Designing a minibinder against ribosomal protein uS5

An arginine stood out from an exposed strand of the target, offering a positive charge beside a row of leucines and an open edge of backbone. The target was the small ribosomal subunit protein uS5 from the Parcubacteria group, or possibly one domain of it, and the binder had 86 residues.

Target sequence: MRREKPEFEQKLLDLARVTRVVKGGRRFRFRATLVIGDRKGKVGVGVAKGADVSDAIRKAYNDAKKSMINVKLSGNTISHDVEMKLGSAKILLKPASEGRGVIAGGAVRAVVDLAGVRDIVSKSIGNSNKLNVARATIEALKSLKAPRVKNEK

Starting binder: PSPEERLVERIGELMAEGRGAQAVELLQENLASPAVARLLEEMVNVFAEEAEEAGEEFEEGVEFRLTIDELEEPMARFFPRRRARQ

Folding the sequences together gives this model.
């Protein structure tokens, strides 16, 4: 059992070694892309560079925290279809019946899973850049309307 | 033994047993661990050097990239599955 658990769960979407050209040659930095969330509607995505991987992950976590959203869930799913384009990323999210599970590619799956969505169907079209797909998913979830109040049926 | 060292050992054991999906999940659950971060850094550095030698191309300024859907294969190369100690 870990004692120093982060406030939010996290999943690494992308980790890269990137080149920085400086006087005297090339320097390496690491770029980390993370999804974070509480599985209760709160989810975010962040990206940061660091001198080492630990630094990049820590900074990406903090970056994600600054831009978290609260998803308006409808039970274990979302309330309606939503389509979102962000750059070359195009995604479609659809509600699903209880028990269907998450039918999504890796980046979309990470976002909806950490947001607490248990049943959803998605389709991702175009570029597979994980950051763009994650951001498009975040925007799609952000655009969801509140579920209707269940005081009639 | 250090909890950090046991964690990395456990990831390696899962890979050696052919349980790569479980190894990846354990790694993803422990990104805050300095030992996991060092493991990832070592992997990225090793594979970035291999990619350069092979002439592989990535986005501008990127030497190598690990992605969520592609973690299991690089880990398998890093932790040979059938390597047994006598």
């Amino acid at each position: 059992m870990r004692r120093e658990k982060p406030e939010f769960e996290q999943k690494l979407l992308d980790l890269a070694r990137v080149t920085r050209v400086v006087k005297g040659g090339r320097r390496f930095r690491f770029r980390a892309t993370l999804v974070i969330g509480d599985r209760k509607g709160k989810v975010g995505v962040g990206v940061a560079k660091g001198a080492d991987v630990s630094d990049a992950i820590r900074k990406a976590y903090n970056d994600a925290k600054k831009s978290m959203i609260n998803v308006k869930l409808s039970g274990n799913t979302i309330s309606h279809d939503v389509e979102m384009k962000l750059g070359s990323a195009k995604i479609l999210l659809k509600p699903a019946s209880e028990g269907r599970g998450v039918i999504a590619g890796g980046a979309v799956r990470a976002v909806v899973d950490l947001a607490g969505v248990r049943d959803i169907v998605s389709k991702s079209i175009g570029n597979s850049n994980k950051l763009n797909v994650a951001r498009a998913t975040i925007e799609a979830l952000k655009s969801l309307k509140a579920p209707r109040v269940k005081n009639e049926k | 033994p250090s909890p950090e060292e046991r964690l990395v050992e456990r990831i390696g054991e899962l890979m050696a047993e052919g349980r790569g999906a479980q190894a990846v999940e354990l790694l993803q659950e422990n990104l805050a661990s300095p030992a996991v971060a060092r493991l990832l850094e070592e992997m990225v550095n090793v594979f970035a050097e291999e990619a350069e030698e092979a002439g592989e191309e990535f986005e501008e300024g990127v030497e190598f990239r690990l992605t969520i859907d592609e973690l299991e294969e690089p880990m398998a190369r890093f932790f040979p599955r059938r390597r047994a100690r006598q």

Every structure and outcome here was computed, not measured, with changes in binding reflecting how a structure prediction model rated each interface. A script chose the changes, all in the binder, and each mutant was built on and compared with the incumbent, the best design so far.

The arginine was target Arg17. In the starting model, binder residues 61 to 68 ran alongside its strand, pairing backbone to backbone between target Thr19 and Leu13. The binder's third helix lay across target Leu15, Arg17, Phe30 and Val53, while binder Gln28 and Leu31 gathered around target Leu12.

According to the prediction, A48W+E49D+L66F made the binder worse at holding the target. On the third helix, Trp48 met target Arg17 as alanine had, while Asp49 lost a marginal contact with it. Phe66 kept the strand's backbone bond to target Leu15. Binder Glu63 lost its salt bridge to Arg17, perhaps because the bulky tryptophan disturbed the arginine, though no change was isolated.

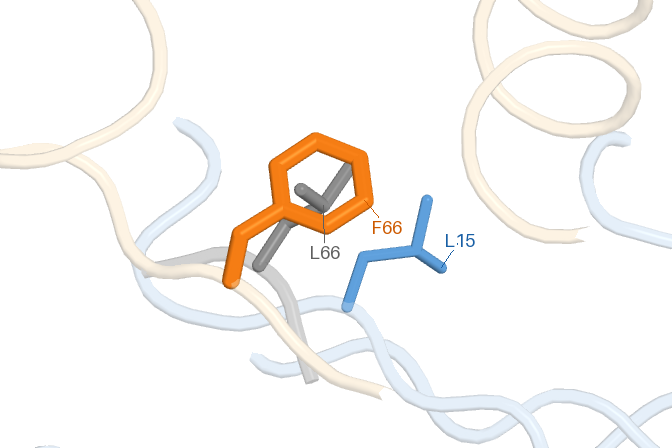
L66F beside target Leu15, with the old side chain gray, the new one orange and target residues blue. Dashes in these pictures mark polar contacts in a single prediction; only those that persist from model to model count as bonds in the text.

Our model estimated that G61R+E63V+I68Q diminished binding. Gly61, Glu63 and Ile68 had made backbone bonds to target Thr19, Arg17 and Leu13 respectively, and all were lost, along with the Glu63 salt bridge and the nonpolar contacts of Ile68. Arg61 only grazed target Arg17, a like charge. The strand pairing seemed to have loosened at both ends.

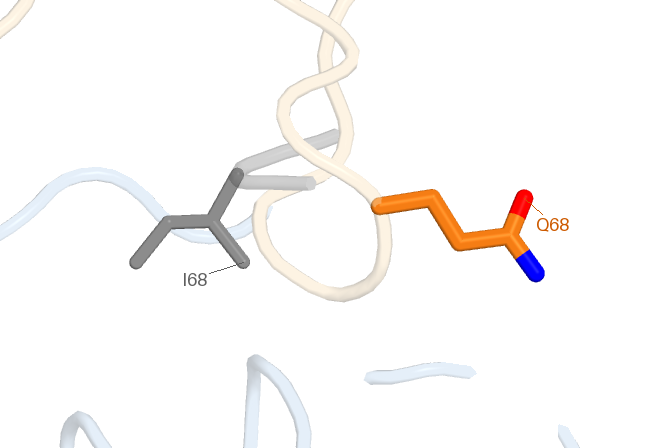
I68Q, with the old binder overlaid on the new pose and no target residue near enough to draw.

With F64M, predicted affinity fell below the incumbent's. The backbone bond from this strand position to target Arg17 survived, but binder Val44 and Asn45 left target Phe30, and Ala48 left Arg17. I suspect the aromatic ring had braced the third helix better than a flexible methionine could.

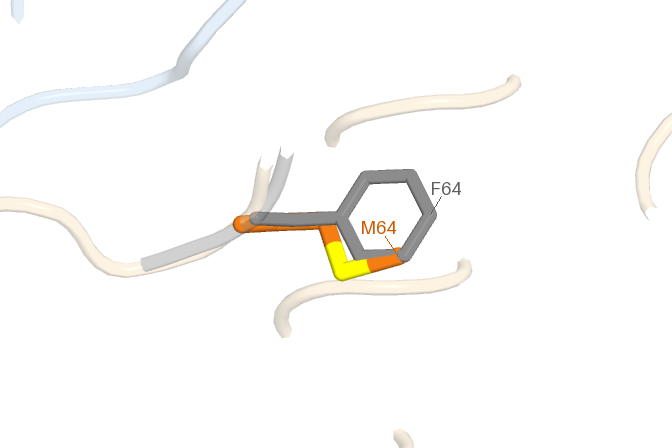
F64M, with no target residue near enough to draw.

E25R+A32G+R65F made modelled binding weaker. Position 25, on the second helix, had no lasting target contact either way, and Gly32, in the following loop, lost a faint touch on target Pro6. Phe65 still lay against target Asp14 and Ala16 but could not form the arginine's salt bridge to Asp14. That loss or a more flexible loop might have been responsible.

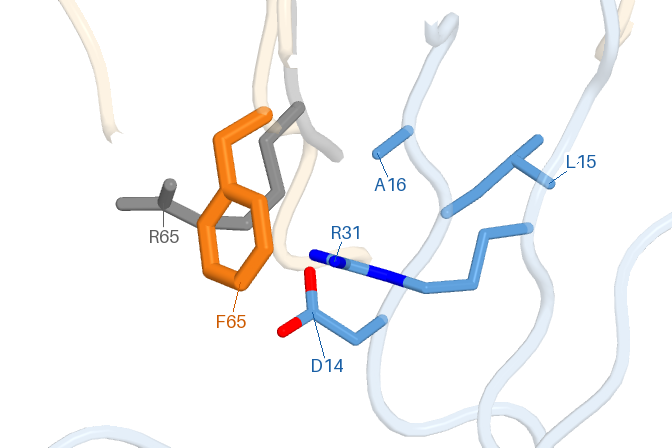
R65F with target Asp14, Leu15, Ala16 and Arg31.

When Q28M+E41I+V44F was made, predicted recognition deteriorated sharply. Gln28 and Glu41 had hydrogen-bonded to the backbone of target Leu12 and Val53 respectively, and Val44 had nestled among target Leu15, Arg17 and Phe30. The mutant swapped both polar side chains for nonpolar ones and added bulk, but the model could not place it reliably, so its contacts explained nothing.

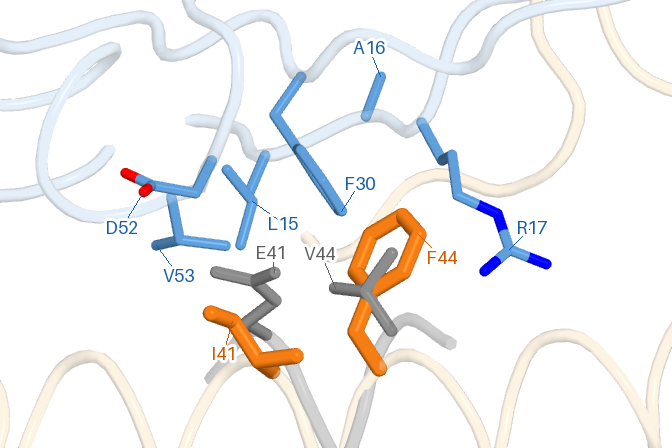
V44F and E41I with target Leu15, Arg17, Phe30, Asp52 and Val53.

Per the model, A48I+E49D+G61Y probably impaired recognition. Ile48 stayed against target Arg17, and Asp49 again fell out of reach. Tyr61 leaned on target Val18 but gave up the glycine's backbone bond to Thr19. Both replacements of Gly61 had now lost that bond, suggesting that a large side chain suited the strand's start poorly, although neither came alone.

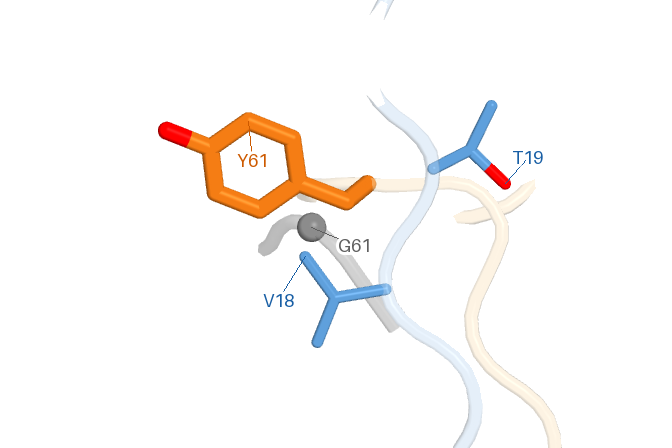
G61Y with target Val18 and Thr19.

The prediction had Q28N holding the target far less well. Gln28 had rested against target Lys11 and Leu12 and hydrogen-bonded to the Leu12 backbone, whereas asparagine merely brushed them. The amide was the same but the side chain one methylene shorter, so reach was the likely problem.

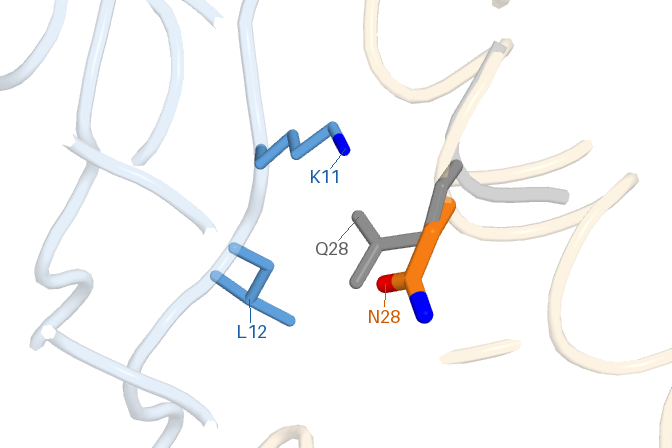
Q28N with target Lys11 and Leu12.

By our model's estimate, E41W reduced binding. Tryptophan kept this helix position against target Phe30 and Val53 and removed an acid from beside target Asp52. However, the hydrogen bond to the Val53 backbone went, and binder Asn45 lost Phe30. The large ring may have been awkward to accommodate.

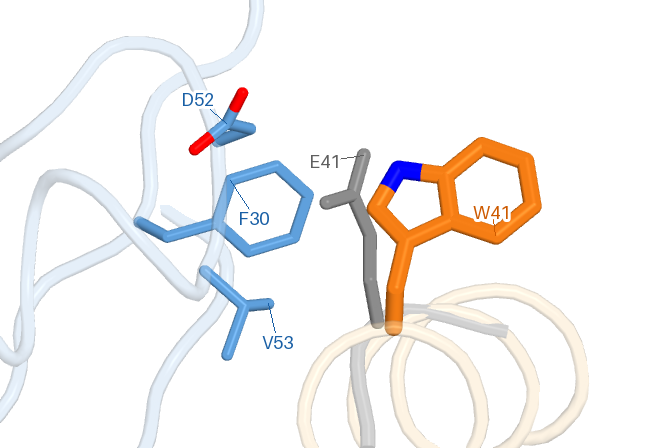
E41W with target Phe30, Asp52 and Val53.

E60D+V62E+L66I raised predicted affinity, and this mutant became the incumbent. In the loop before the strand, Asp60 met target Val21 and hydrogen-bonded to its backbone, where glutamate had made no lasting contact. Glu62 replaced the valine's glancing contacts with a backbone bond to target Thr19. Ile66, branched in a way that favors strands, kept its bond to target Leu15 and now also rested against it. Binder Glu52 gained salt bridges to target Arg17 and Arg26, while the third helix shed some contacts with Phe30 and Arg17. The extended pairing plausibly helped, but the credit belonged to the changes jointly.

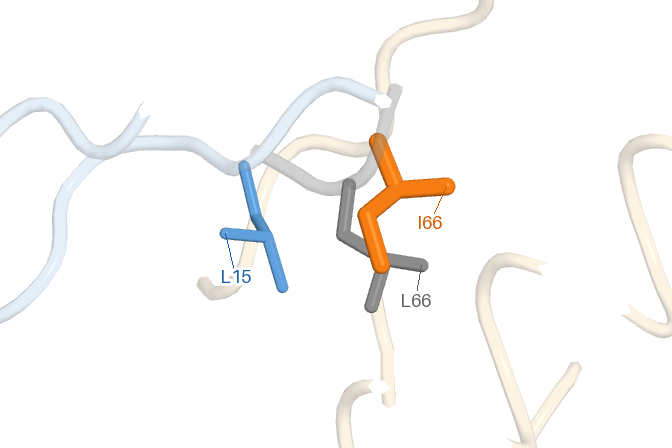
L66I with target Leu15.

V44I made no real difference to modelled binding. The larger side chain kept target Leu15 and Arg17 and also reached Ala16 and Phe30. There was apparently room for another carbon, but no reward for it.

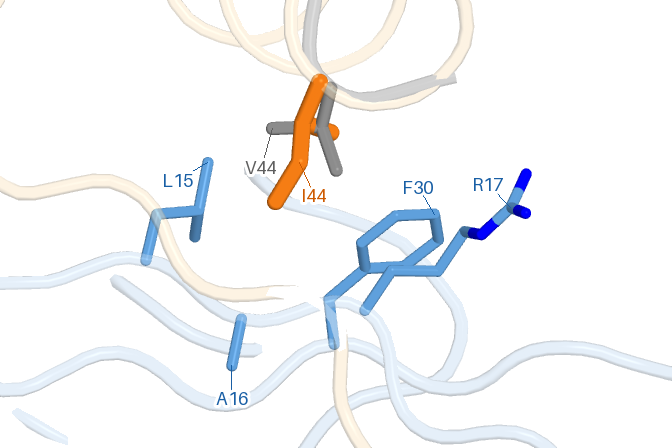
V44I with target Leu15, Ala16, Arg17 and Phe30.

With Q28W, computed recognition deteriorated. Tryptophan touched target Lys11 but lost Leu12, including the backbone hydrogen bond, and binder Ile66 slipped off target Leu15. A salt bridge from binder Asp69 to target Lys130 did not compensate. Bulk seemed no substitute for a well-placed amide.

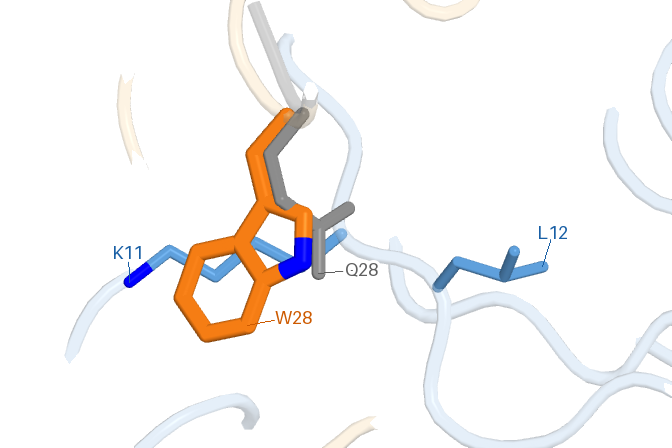
Q28W with target Lys11 and Leu12.

The model suggested that Q28I+L31S+L40I probably harmed recognition. Ile28 bonded to target Leu12 through its own backbone but lacked the glutamine's side-chain contacts. In the loop, Ser31 hydrogen-bonded to target Gln10 and kept Leu12, yet lost the leucine's contacts with Lys11 and Ile57. On the third helix, Ile40 only skimmed target Leu15 and Val53, which leucine had covered. Together they appeared to leave this nonpolar patch poorly buried.

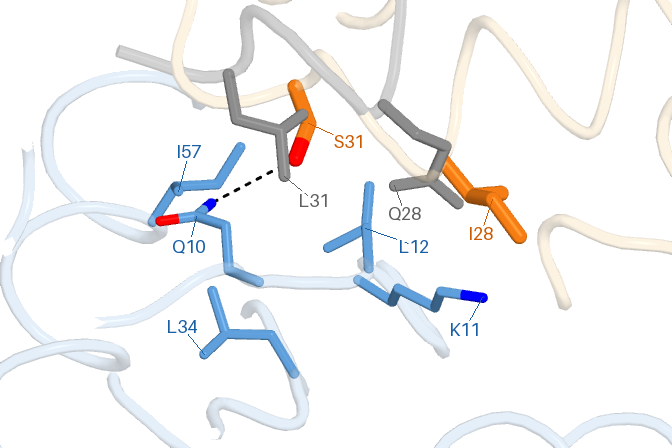
L31S and Q28I with target Gln10, Lys11, Leu12, Leu34 and Ile57.

According to the prediction, P74K made the binder better at holding the target, and it was carried forward. Neither residue at this fourth-helix position had a lasting target contact. Binder Ile68 moved from target Leu12 to Gly106, Leu40 from target Val53 to Leu12, and Ile66 lost its side-chain contact with Leu15. The bridge from Asp69 to target Lys130 formed, but it had also appeared in poorer mutants. The contacts gave no clear explanation; removing a proline may have steadied the helix.

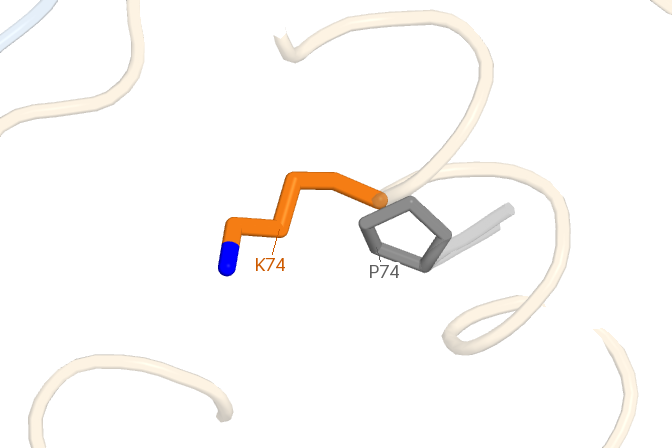
P74K, with no target residue near enough to draw.

Our model estimated that V44A left binding essentially unchanged. Alanine gave up the valine's close contacts with target Leu15 and Arg17, and binder Glu52 lost its bridge to Arg17. With isoleucine also tolerated, this position seemed undemanding among modest nonpolar residues.

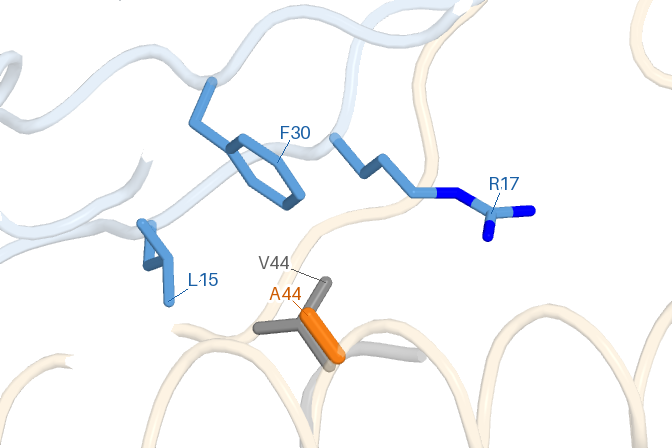
V44A with target Leu15, Arg17 and Phe30.

E41Y neither raised nor lowered predicted affinity appreciably. Like tryptophan, tyrosine met target Phe30 and Val53 without the hydrogen bond to the Val53 backbone. That bond was therefore dispensable here, and the tryptophan's penalty may have reflected its size or the earlier background.

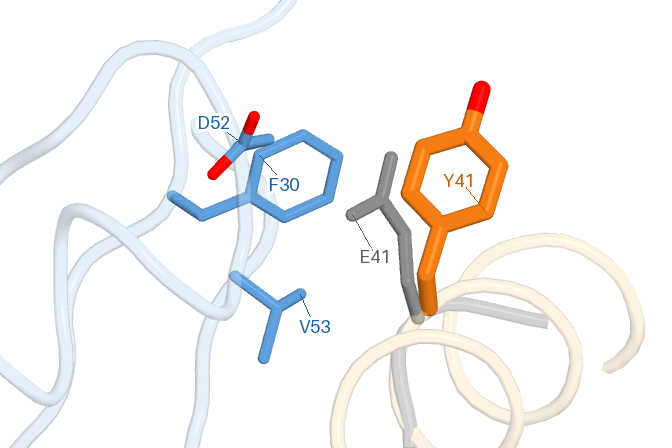
E41Y with target Phe30, Asp52 and Val53.

E53A left modelled binding about the same. Neither glutamate nor alanine at this third-helix position engaged the target, and both sit comfortably in helices.

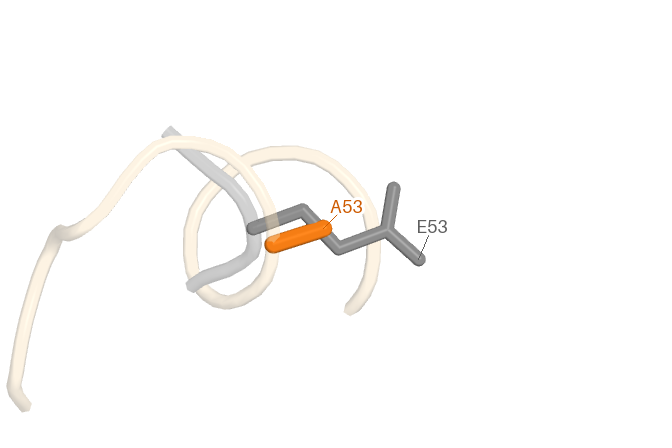
E53A, with no target residue near enough to draw.

When E41A+E59Q+R65N was made, predicted recognition continued much as before. Ala41 kept only target Val53, and Gln59, in the loop, brushed target Thr19 and Val21 as glutamate had. Arg65 by now lay near target Arg31, a like charge, with no bridge to Asp14. Asn65 removed that repulsion and hydrogen-bonded to target Asp14. Gains and losses may have cancelled, or all been small.

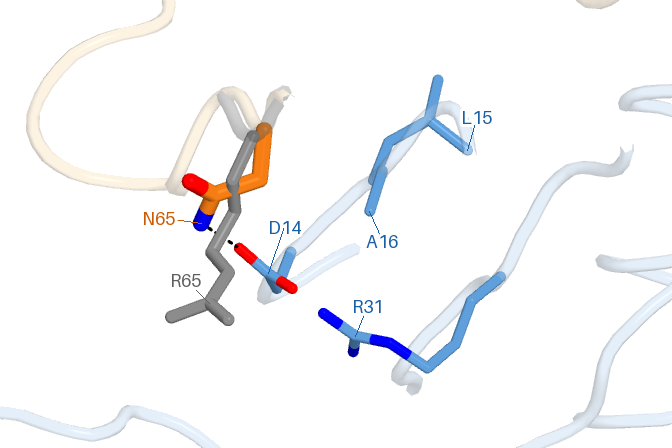
R65N with target Asp14, Leu15, Ala16 and Arg31.

Per the model, R65F probably left recognition intact. Phenylalanine lay against target Ala16 as arginine had, without a charge near target Arg31. This did not clear it in the earlier triple mutant, where there had still been a salt bridge to lose.

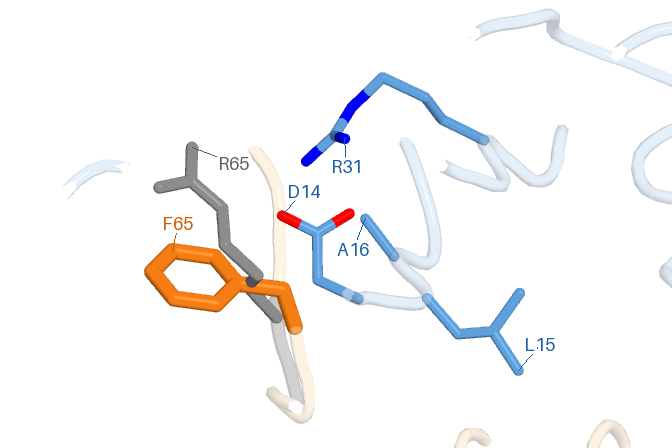
R65F with target Asp14, Leu15, Ala16 and Arg31.

The prediction rated A32L+F58Y+I68V no better or worse at holding the target. In the loops, Leu32 reached target Pro6 and Tyr61, and Tyr58 settled against target Thr19, where the old residues had only fleeting contacts. Val68 preserved the backbone bond to target Leu13 and the contacts with Leu13 and Gly106, so a smaller branched residue seemed sufficient.

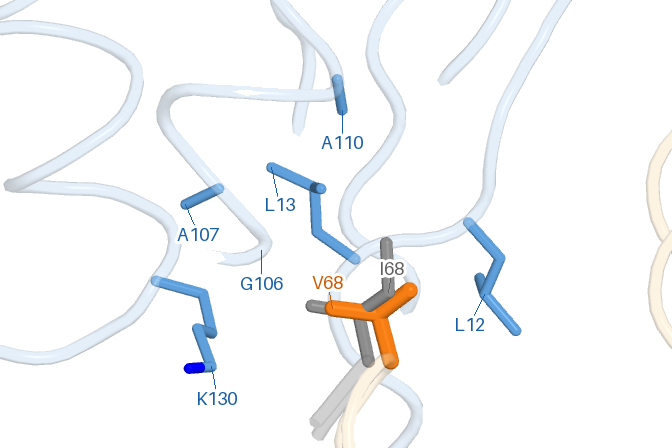
I68V with target Leu12, Leu13, Gly106, Ala107, Ala110 and Lys130.

The best design overall carried E60D+V62E+L66I+P74K. Its interface was modelled with confidence, and it was predicted to bind far better than the starting binder.

Final binder: PSPEERLVERIGELMAEGRGAQAVELLQENLASPAVARLLEEMVNVFAEEAEEAGEEFEDGEEFRITIDELEEKMARFFPRRRARQ

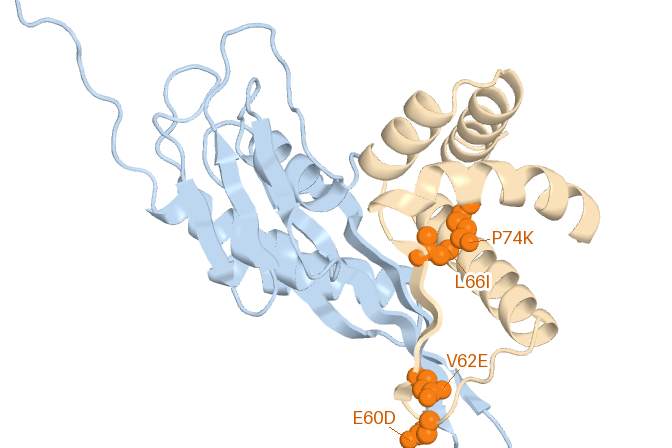
The final complex, with the target pale blue, the binder pale orange and side chains that differ from the start as orange spheres.

For this target, the predictions favored a binder strand paired along Leu13 to Thr19 and extended to Val21. On the binder, that meant Asp60, Gly61, Glu62 and Ile66, supported as a group, with an aromatic at 64 and a branched nonpolar residue at 68. The clearest single preference was binder Gln28, long enough to hydrogen-bond to the target's Leu12 backbone. Binder Leu31 and Leu40 covered the nonpolar patch around it.

Binder acids faced the target's basic residues, Glu52 meeting Arg17 and Arg26, Glu63 now meeting Arg31, and Asp69 meeting Lys130, although no such bridge was shown to be essential. Binder positions 41, 44, 53 and 65 allowed some latitude in the improved designs, and extra contacts at the rim earned nothing. The predictions argued against shortening or enlarging Gln28, against tryptophan at 41 and methionine at 64, and against proline at 74 in the helix following the strand. More tentatively, they disfavored bulk at 48 or 61 and polar residues at 31 or 68.